# Fitting a nanobody to a Chloroflexota macro domain protein

The surface this nanobody covers is one face of a helix, set with small and hydrophobic side chains, and a neighboring stretch where another helix runs into a loop. It belongs to a macro domain-containing protein from Chloroflexota.

Target sequence: MFLITTNATLKRNGALVMGRGIARQARDRFPGLDAALGKQILTVCGDQGVYSLLVSPRWPKARLGAFQVKRHYSQPASLELIRHSTAALCIWCADHPDAQVALNFPGIGNGRLCREVVLPIVMQLPNQVTIWEYPPAGREKRQ

Starting nanobody: DVQLQASGGGSVQAGGSLRLSCVASQNISRFAFMGWYRQVPGSQRERVALIAQDLISYAGSVEGRFTISRDNAKNSIYLQMNNLKPEDSAVYYCRALKKDSYWGQGTQVTVSS

Structure prediction before any mutation:
């Protein structure tokens, strides 16, 4: 499963705001992804803005998901949300022990968090999760 | 290294209750999750209940009957098992995750008709 780091902000048409970083790359590659994620967010949490982890409703046939790092696209990433999303991913992995998961290092790019404060949280993830980092944001991290 | 000590198994009649305990040798707040698995001979271990931060997950077959809880001061988790059925008979294992998984030795639960 490939996880994109996301917010919970919906446009007036119900689509998720995916204007920057890995979220923008995913939106551009998969037409209609922003509308599909927006619909899932409304179903899971309404307008409360906390979903933590979304897996495609077509799993395992569709292998894309969302890892929440913030509520609003214009705010910094939240360590509290990253902790909660990490816990949700740990539980999901326990239920899917044979799944391979790729996660971009959360919250350090457009989320503006220091790598040093996020690292202790994500180091708790099981070995079936590969955490990677693009060169402009820092070093690649293996699990 | 992490040591997990499970206890509280035993024999009960159907409809009875048991409470399992698991004590860790480390501060349990440092684990990504803790939980309970069970195994009958010839089968794979199956998830019963997990606790991670404020998230709790149960297997469908035990939801509403079993309750997982945590006591950080005692470095322990518990499984309260109510309305036990013969199909709940298994060895129950405590699990903790801190990047790698750690397992307790297991405790036998036997439920008779």
């Amino acid at each position: 499963m490939f996880l994109i780091t996301t917010n919970a902000t919906l446009k007036r048409n119900g689509a998720l705001v995916m204007g920057r970083g890995i979220a923008r790359q995913a939106r551009d590659r998969f037409p209609g992804l922003d509308a599909a994620l927006g619909k899932q967010i409304l179903t899971v949490c309404g307008d409360q803005g906390v979903y933590s982890l979304l897996v495609s409703p077509r799993w395992p046939k569709a292998r894309l998901g969302a890892f929440q790092v913030k509520r609003h696209y214009s705010q910094p990433a939240s360590l509290e949300l990253i902790r909660h999303s990490t816990a949700a991913l740990c539980i999901w992995c326990a239920d899917h022990p044979d799944a391979q998961v790729a996660l971009n290092f959360p919250g350090i790019g457009n989320g503006r968090l220091c790598r040093e404060v996020v690292l202790p949280i994500v180091m708790q993830l099981p070995n079936q999760v590969t955490i990677w980092e693009y060169p402009p944001a820092g070093r690649e991290k293996r699990q | 290294d992490v040591q997990l000590q499970a206890s509280g198994g035993g024999s009960v009649q159907a409809g009875g209750s048991l409470r399992l305990s698991c004590v860790a040798s480390q501060n349990i707040s440092r684990f990504a999750f803790m939980g309970w698995y069970r195994q009958v001979p010839g089968s794979q271990r199956e998830r019963v209940a997990l606790i991670a931060q404020d998230l709790i997950s149960y297997a469908g077959s035990v939801e509403g009957r079993f309750t997982i809880s945590r006591d950080n001061a005692k470095n322990s988790i518990y499984l309260q098992m109510n309305n036990l059925k013969p199909e709940d008979s298994a060895v129950y294992y405590c699990r903790a995750l801190k990047k790698d998984s750690y397992w307790g030795q297991g405790t036998q639960v036997t439920v008779s008709s």

Residues are numbered sequentially along each chain, not by an antibody scheme. Nothing here is measured: the structures are predictions, and each outcome comes from comparing how a model rates the interfaces.

At the start, the nanobody's second binding loop, CDR2, lies against the helix around target Ala87 and Ile91. CDR1 reaches target Cys90, Ala94 and Gln124, while CDR3 meets target Pro126 and Asn127. Each mutant is made from the working design, the best nanobody so far, and compared with it.

1. p.Phe33Tyr + p.Gln53Gly is predicted to weaken binding. In the working design, Phe33 rests on target Cys90 and Ala94, and Gln53 on target Ala87. The model cannot place the mutant reliably, so its new contacts are unknown.

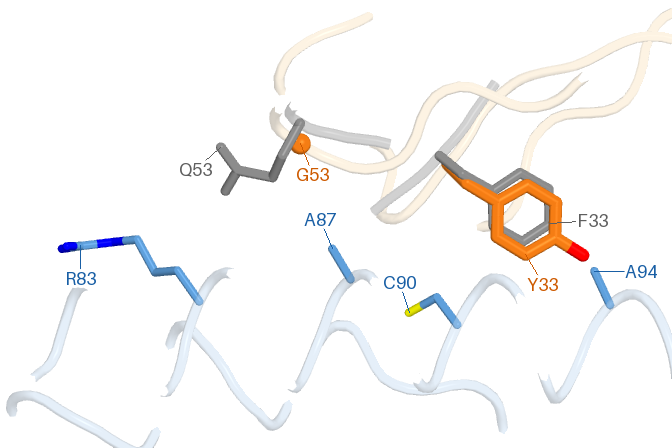
p.Phe33Tyr + p.Gln53Gly near target Ala87, Cys90 and Ala94, with old side chains gray, new ones orange and target residues blue. Dashes in these pictures mark polar contacts in a single prediction; the description keeps to bonds found in a majority of the models.

2. With p.Ala32Ser + p.Phe33Tyr + p.Ser101Asp, computed binding goes down. Ala32 originally touches target Gln124, while Ser101 has no steady partner. Two adjacent interface residues gain hydroxyls, but without a dependable pose the cause stays open.

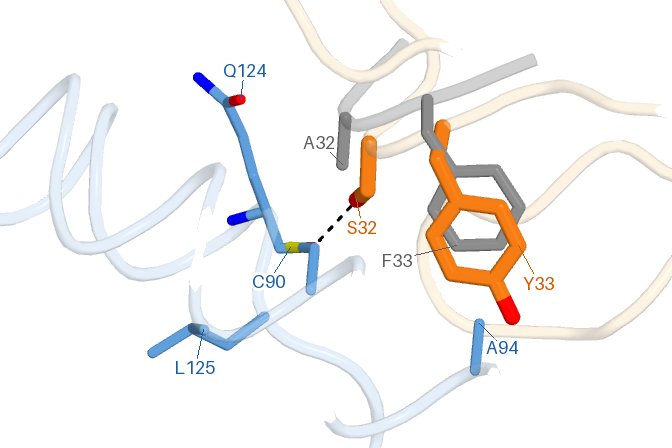
p.Ala32Ser + p.Phe33Tyr beside target Cys90, Ala94 and Gln124.

3. For p.Ala52Tyr + p.Leu55Ser, predicted binding is much weaker. Ala52 and Leu55 both sit against target Ala87 and Ile91, and the mutant finds no clear placement. Tyrosine may crowd the helix, while serine offers far less hydrophobic surface than leucine.

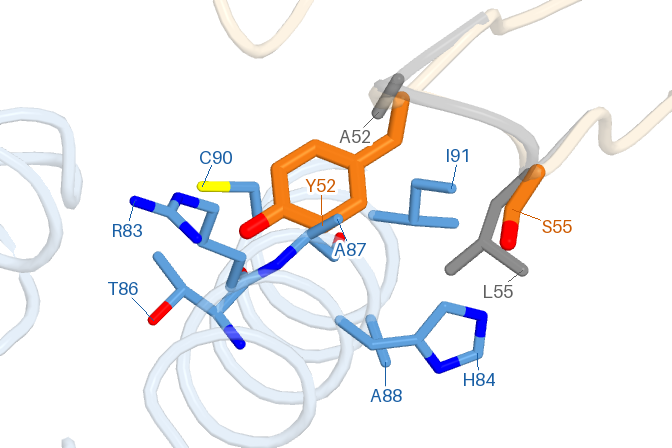
p.Ala52Tyr + p.Leu55Ser laid onto the earlier pose, by target Ala87, Ala88 and Ile91.

4. p.Asp54Glu + p.Leu97Asn leaves predicted binding about the same. Glu54 loses the hydrogen bond that aspartate makes to target His84, and Asn97 only grazes target Gln124 and Pro126, where leucine leans on the proline. Neither old contact seems essential. The starting nanobody remains the working design.

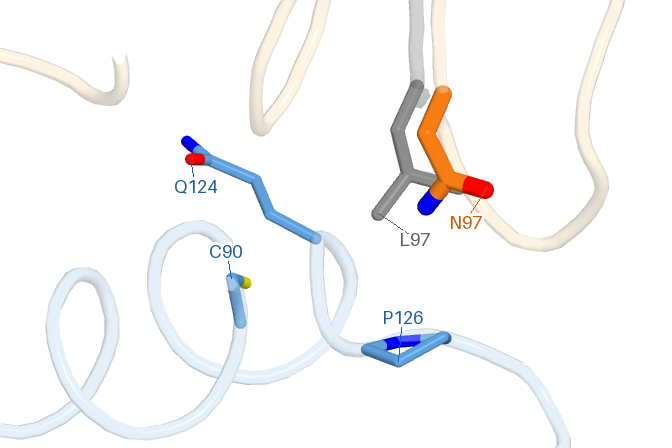
p.Leu97Asn with target Cys90, Gln124 and Pro126.

5. The p.Leu55Trp + p.Asp100Ser mutant is far less likely to bind, by the model. Beforehand, Leu55 fits among target His84, Ala87, Ala88 and Ile91, and Asp100 hydrogen-bonds to target Asn127. Tryptophan may be too bulky for that spot, though no reliable pose confirms it.

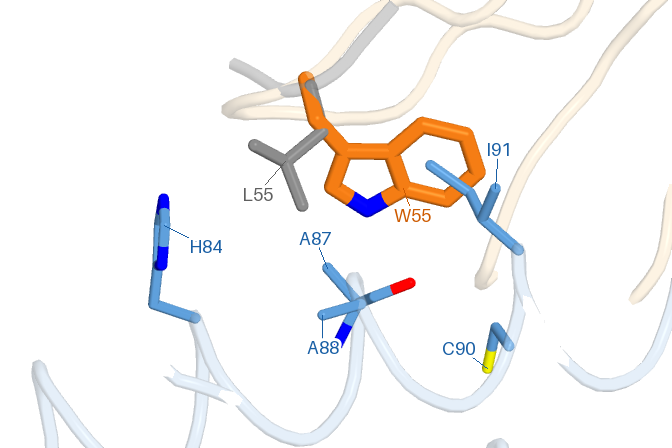
p.Leu55Trp overlaid on the earlier pose, among target His84, Ala87, Ala88 and Ile91.

6. p.Phe33Tyr + p.Leu97Asn is predicted to strengthen binding and becomes the working design. Tyr33 keeps the ring contact with target Cys90 and Ala94, while Asn97 just brushes target Pro126. The nanobody shifts: Ala32 moves from target Gln124 to Pro126, Leu50 meets target Ile91, and Gln53 hydrogen-bonds to target Gln124, although Asp100 loses its bond to target Asn127. Both mutations appear earlier with other partners and no gain, so the benefit may lie in how the pair reseats the nanobody.

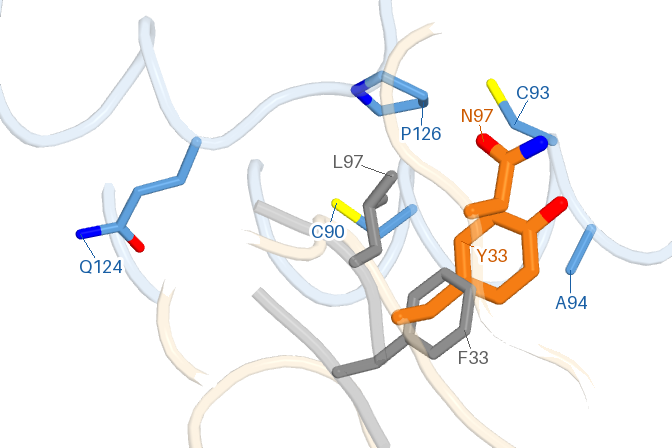
p.Phe33Tyr + p.Leu97Asn near target Cys90, Ala94 and Pro126.

7. Computed binding falls sharply with p.Ala32Tyr + p.Lys98Leu. In the working design, Ala32 sits against target Pro126, and Lys98 hydrogen-bonds to the backbone of target Met123 and Leu125 while its own backbone pairs with that of target Asn127. The mutant's placement is uncertain, but a leucine side chain cannot donate hydrogen bonds, and tyrosine may not fit.

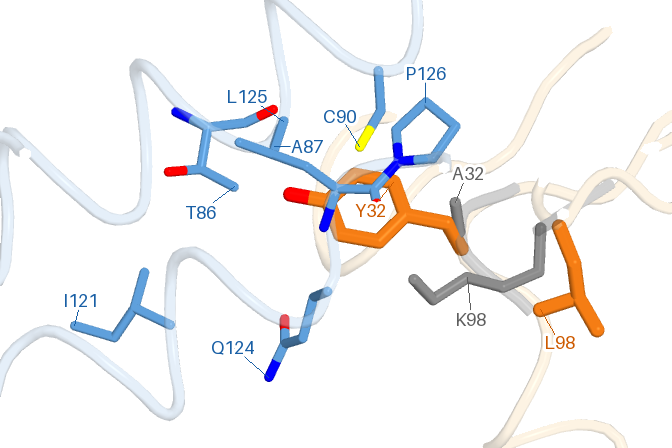
p.Ala32Tyr + p.Lys98Leu set onto the earlier pose, beside target Gln124, Leu125 and Pro126.

8. p.Ala52Phe + p.Lys98Gln makes predicted binding much weaker. Ala52's contact with target Ile91 and Lys98's bonds to the target backbone give way to an unresolved interface. As in mutant 3, a ring at position 52 may be too large, and glutamine lacks lysine's charge and reach.

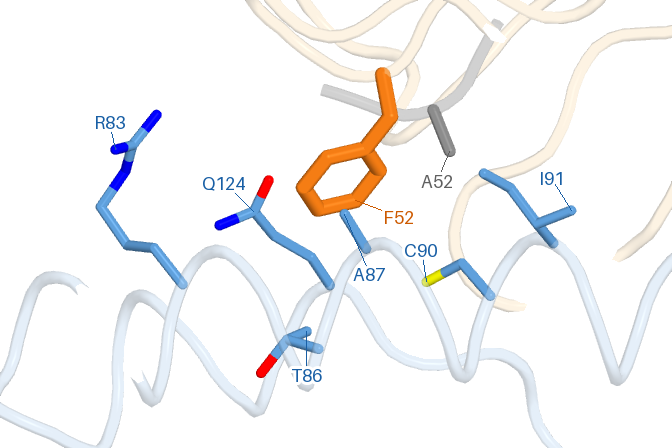
p.Ala52Phe facing target Ala87, Cys90 and Ile91.

9. With p.Leu50Asn + p.Lys99Thr, the nanobody is far less likely to bind, by the model. Leu50 normally covers target Ile91 and Ala94, and Lys99 lies along target Asn127. No trustworthy pose emerges, but a polar amide plausibly suits that hydrophobic patch poorly.

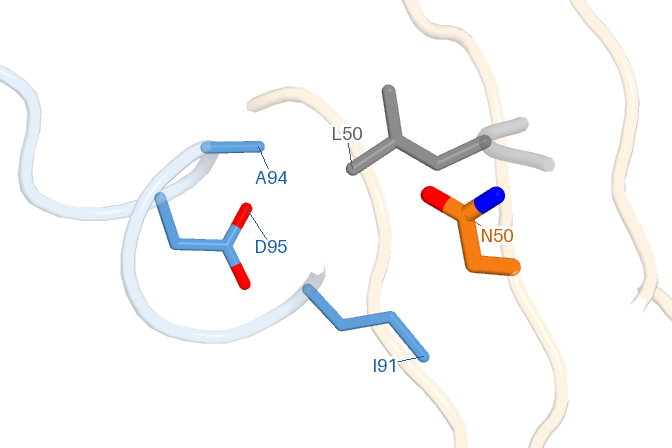
p.Leu50Asn next to target Ile91, Ala94 and Asp95.

10. p.Leu55Tyr + p.Lys99Tyr is predicted to weaken binding greatly. Large rings replace the leucine on target Ala87, Ala88 and Ile91 and the lysine on target Asn127. Either could disturb the fit, and the model settles on no clear arrangement.

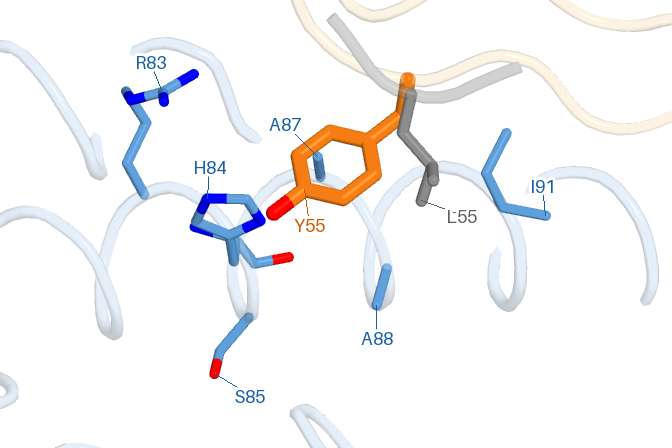
p.Leu55Tyr superimposed on the earlier pose, by target Ala87, Ala88 and Ile91.

11. For p.Ala32Ser + p.Lys98Thr, computed binding goes down. Ser32 trades alanine's contact with target Pro126 for one with Gln124, including a hydrogen bond to its backbone. Thr98 only skims target Gln124, Leu125 and Pro126, and losing lysine's hydrogen bonds probably outweighs what serine adds.

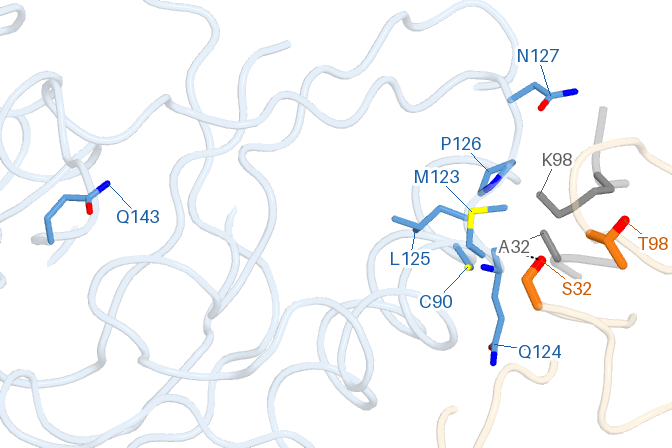
p.Ala32Ser + p.Lys98Thr along target Met123 through Asn127.

12. p.Ala32Ser + p.Gln53Asn + p.Lys98Thr also gives weaker predicted binding. Ser32 and Thr98 behave as in mutant 11. The shorter Asn53 gives up glutamine's bond to target Gln124 and makes only glancing contact with target Arg83 and Ala87.

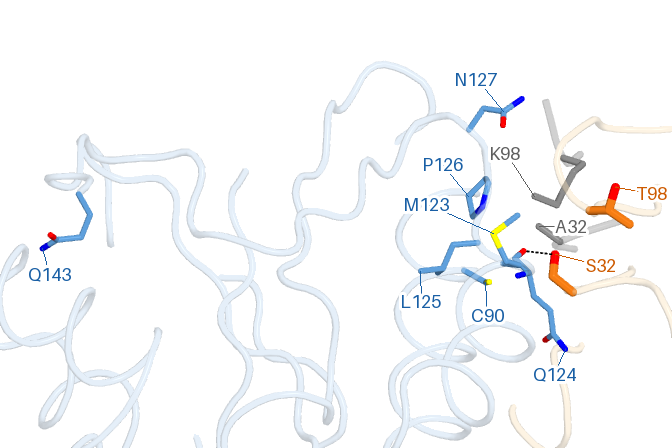
p.Ala32Ser + p.Lys98Thr with target Met123, Gln124, Leu125 and Pro126.

13. The p.Ile56Thr + p.Lys98Ser mutant is less likely to bind, by the model. Thr56 picks up a faint touch on target Ile91, but Ser98 loses lysine's bonds to the target backbone. Ala32 also slips from target Pro126 to Gln124, and Gln53 loses its hydrogen bond. Removal of Lys98 is the common thread with mutants 7, 8, 11 and 12, though it is never tested alone.

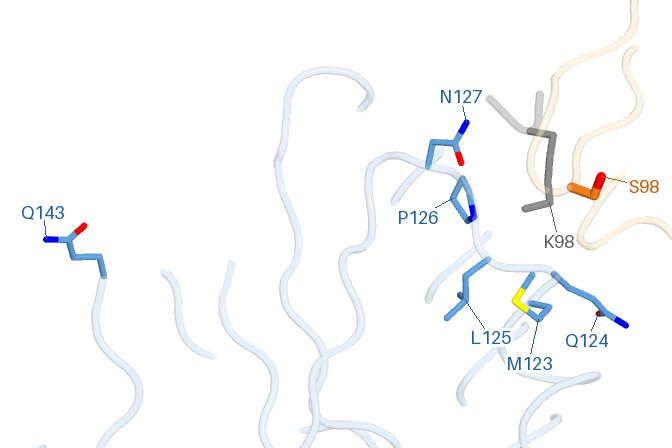
p.Lys98Ser beside target Met123 through Asn127.

14. With p.Phe31Met + p.Ala32Ser + p.Gln53Asn, computed binding goes up, and all three mutations are carried forward. Ser32 exchanges contact with target Pro126 for a bond to the Gln124 backbone, and Asn53 leaves target Ala87 and Gln124 for Arg83. Target Asn127 gains hydrogen bonds with Asp100 and, backbone to backbone, with Lys99. Keeping Lys98 may explain the contrast with mutant 12, but position 31 could also matter, although neither residue there steadily touches the target.

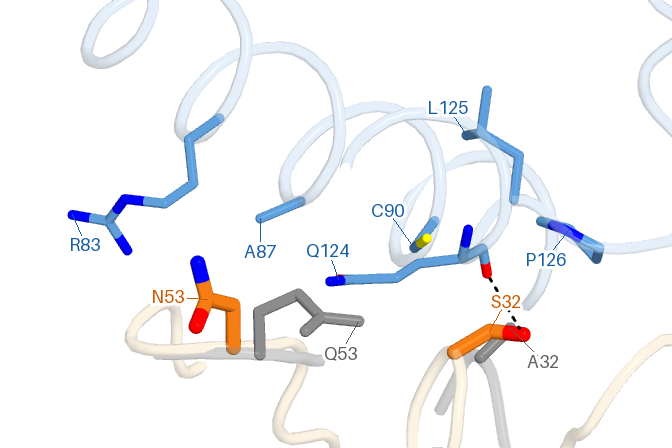
p.Ala32Ser + p.Gln53Asn near target Arg83, Ala87, Gln124 and Pro126.

15. p.Tyr33Phe + p.Ala52Asp + p.Asn97Val sends computed binding steeply down. In the working design, Tyr33 covers target Cys90 and Ala94, Ala52 meets target Ala87 and Ile91, and Asn97 grazes target Pro126. Burying a charge at position 52 is a likely problem, but the mutant's pose is too uncertain to tell.

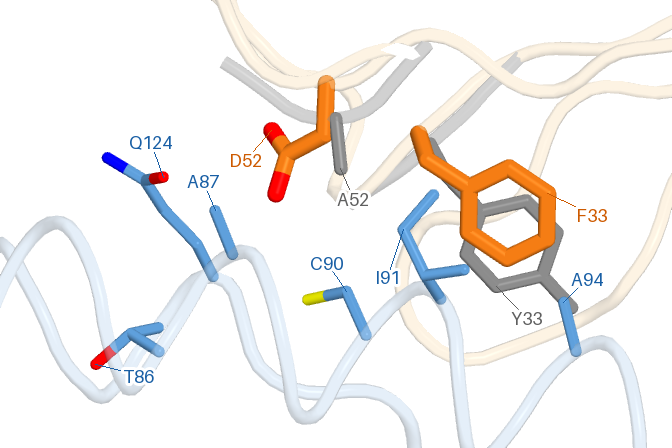
p.Tyr33Phe + p.Ala52Asp laid onto the earlier pose, against target Ala87, Cys90, Ile91 and Ala94.

16. For p.Met31Phe + p.Asp100Ser, predicted binding is weaker. Position 31 still has no steady partner. Ser100 drops the bond to target Asn127 and Lys99 loses its backbone pairing there, while Ser32 gains contact with target Gln124. The lost bonds may contribute, as may the return to phenylalanine.

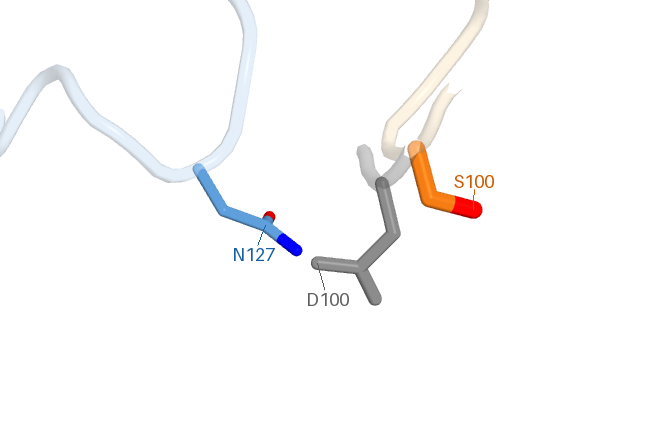
p.Asp100Ser and target Asn127.

17. p.Asp100Gly + p.Ser101Asp is predicted to strengthen binding and is kept. Gly100 only brushes target Asn127, and Asp101, like serine before it, has no steady contact. The same bonds vanish as in mutant 16, so their loss alone cannot decide the outcome. Here Ser32 gains contact with target Pro126, Leu50 with target Ala94, and Asn53 hydrogen-bonds to target Gln124. Glycine's flexibility may let the loops settle, but its effect cannot be separated from Asp101's.

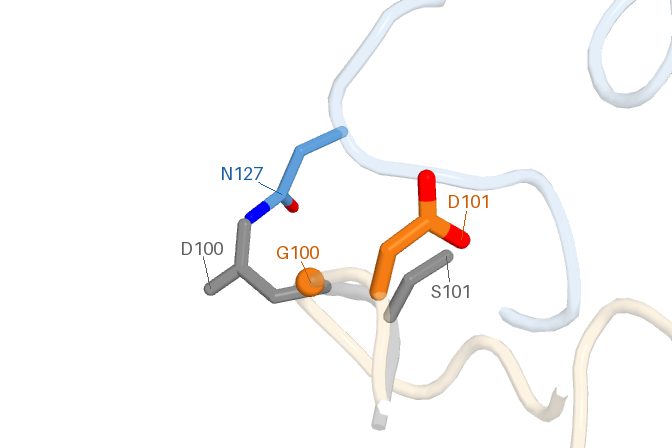
p.Asp100Gly + p.Ser101Asp near target Asn127.

Mutant 17 is the best design overall, with a confidently modelled interface and much stronger predicted binding than the start. It carries p.Phe31Met + p.Ala32Ser + p.Phe33Tyr + p.Gln53Asn + p.Leu97Asn + p.Asp100Gly + p.Ser101Asp.

Final nanobody: DVQLQASGGGSVQAGGSLRLSCVASQNISRMSYMGWYRQVPGSQRERVALIANDLISYAGSVEGRFTISRDNAKNSIYLQMNNLKPEDSAVYYCRANKKGDYWGQGTQVTVSS

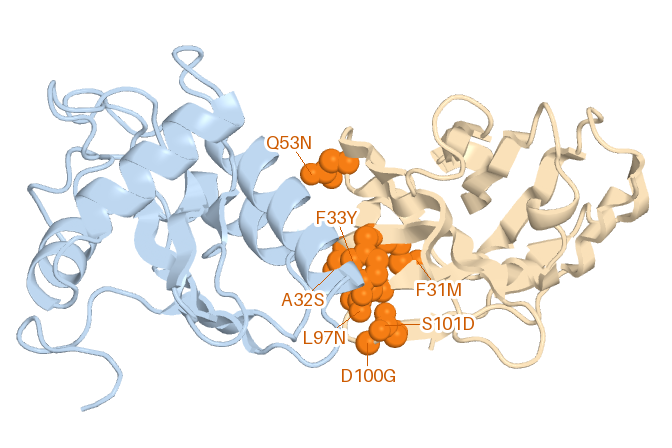
The whole final complex, with the target pale blue, the nanobody pale orange and side chains that differ from the start as orange spheres.

On the target's helix, the predictions favor a close hydrophobic fit: Tyr33 over target Cys90 and Ala94, and Leu50, a small Ala52 and Leu55 around target Ile91. At the helix's end, nanobody Arg47 forms a salt bridge with target Asp95, and nanobody Arg95 hydrogen-bonds to the backbone of target Ala94, though neither arginine is varied.

Along the neighboring stretch, they favor hydrogen-bonding partners: Ser32 and Asn53 for target Gln124, and the Lys99 backbone for target Asn127. Lys98 looks worth keeping too. It is not among the final design's steady contacts, yet every mutant replacing it has weaker predicted binding.

Because the mutations come in groups, the warnings are inferences. The predictions disfavor mutants with aromatic rings at nanobody positions 32, 52 or 55, a charge at 52, small polar residues in place of Leu50 or Leu55, or a replacement for Lys98 or Lys99.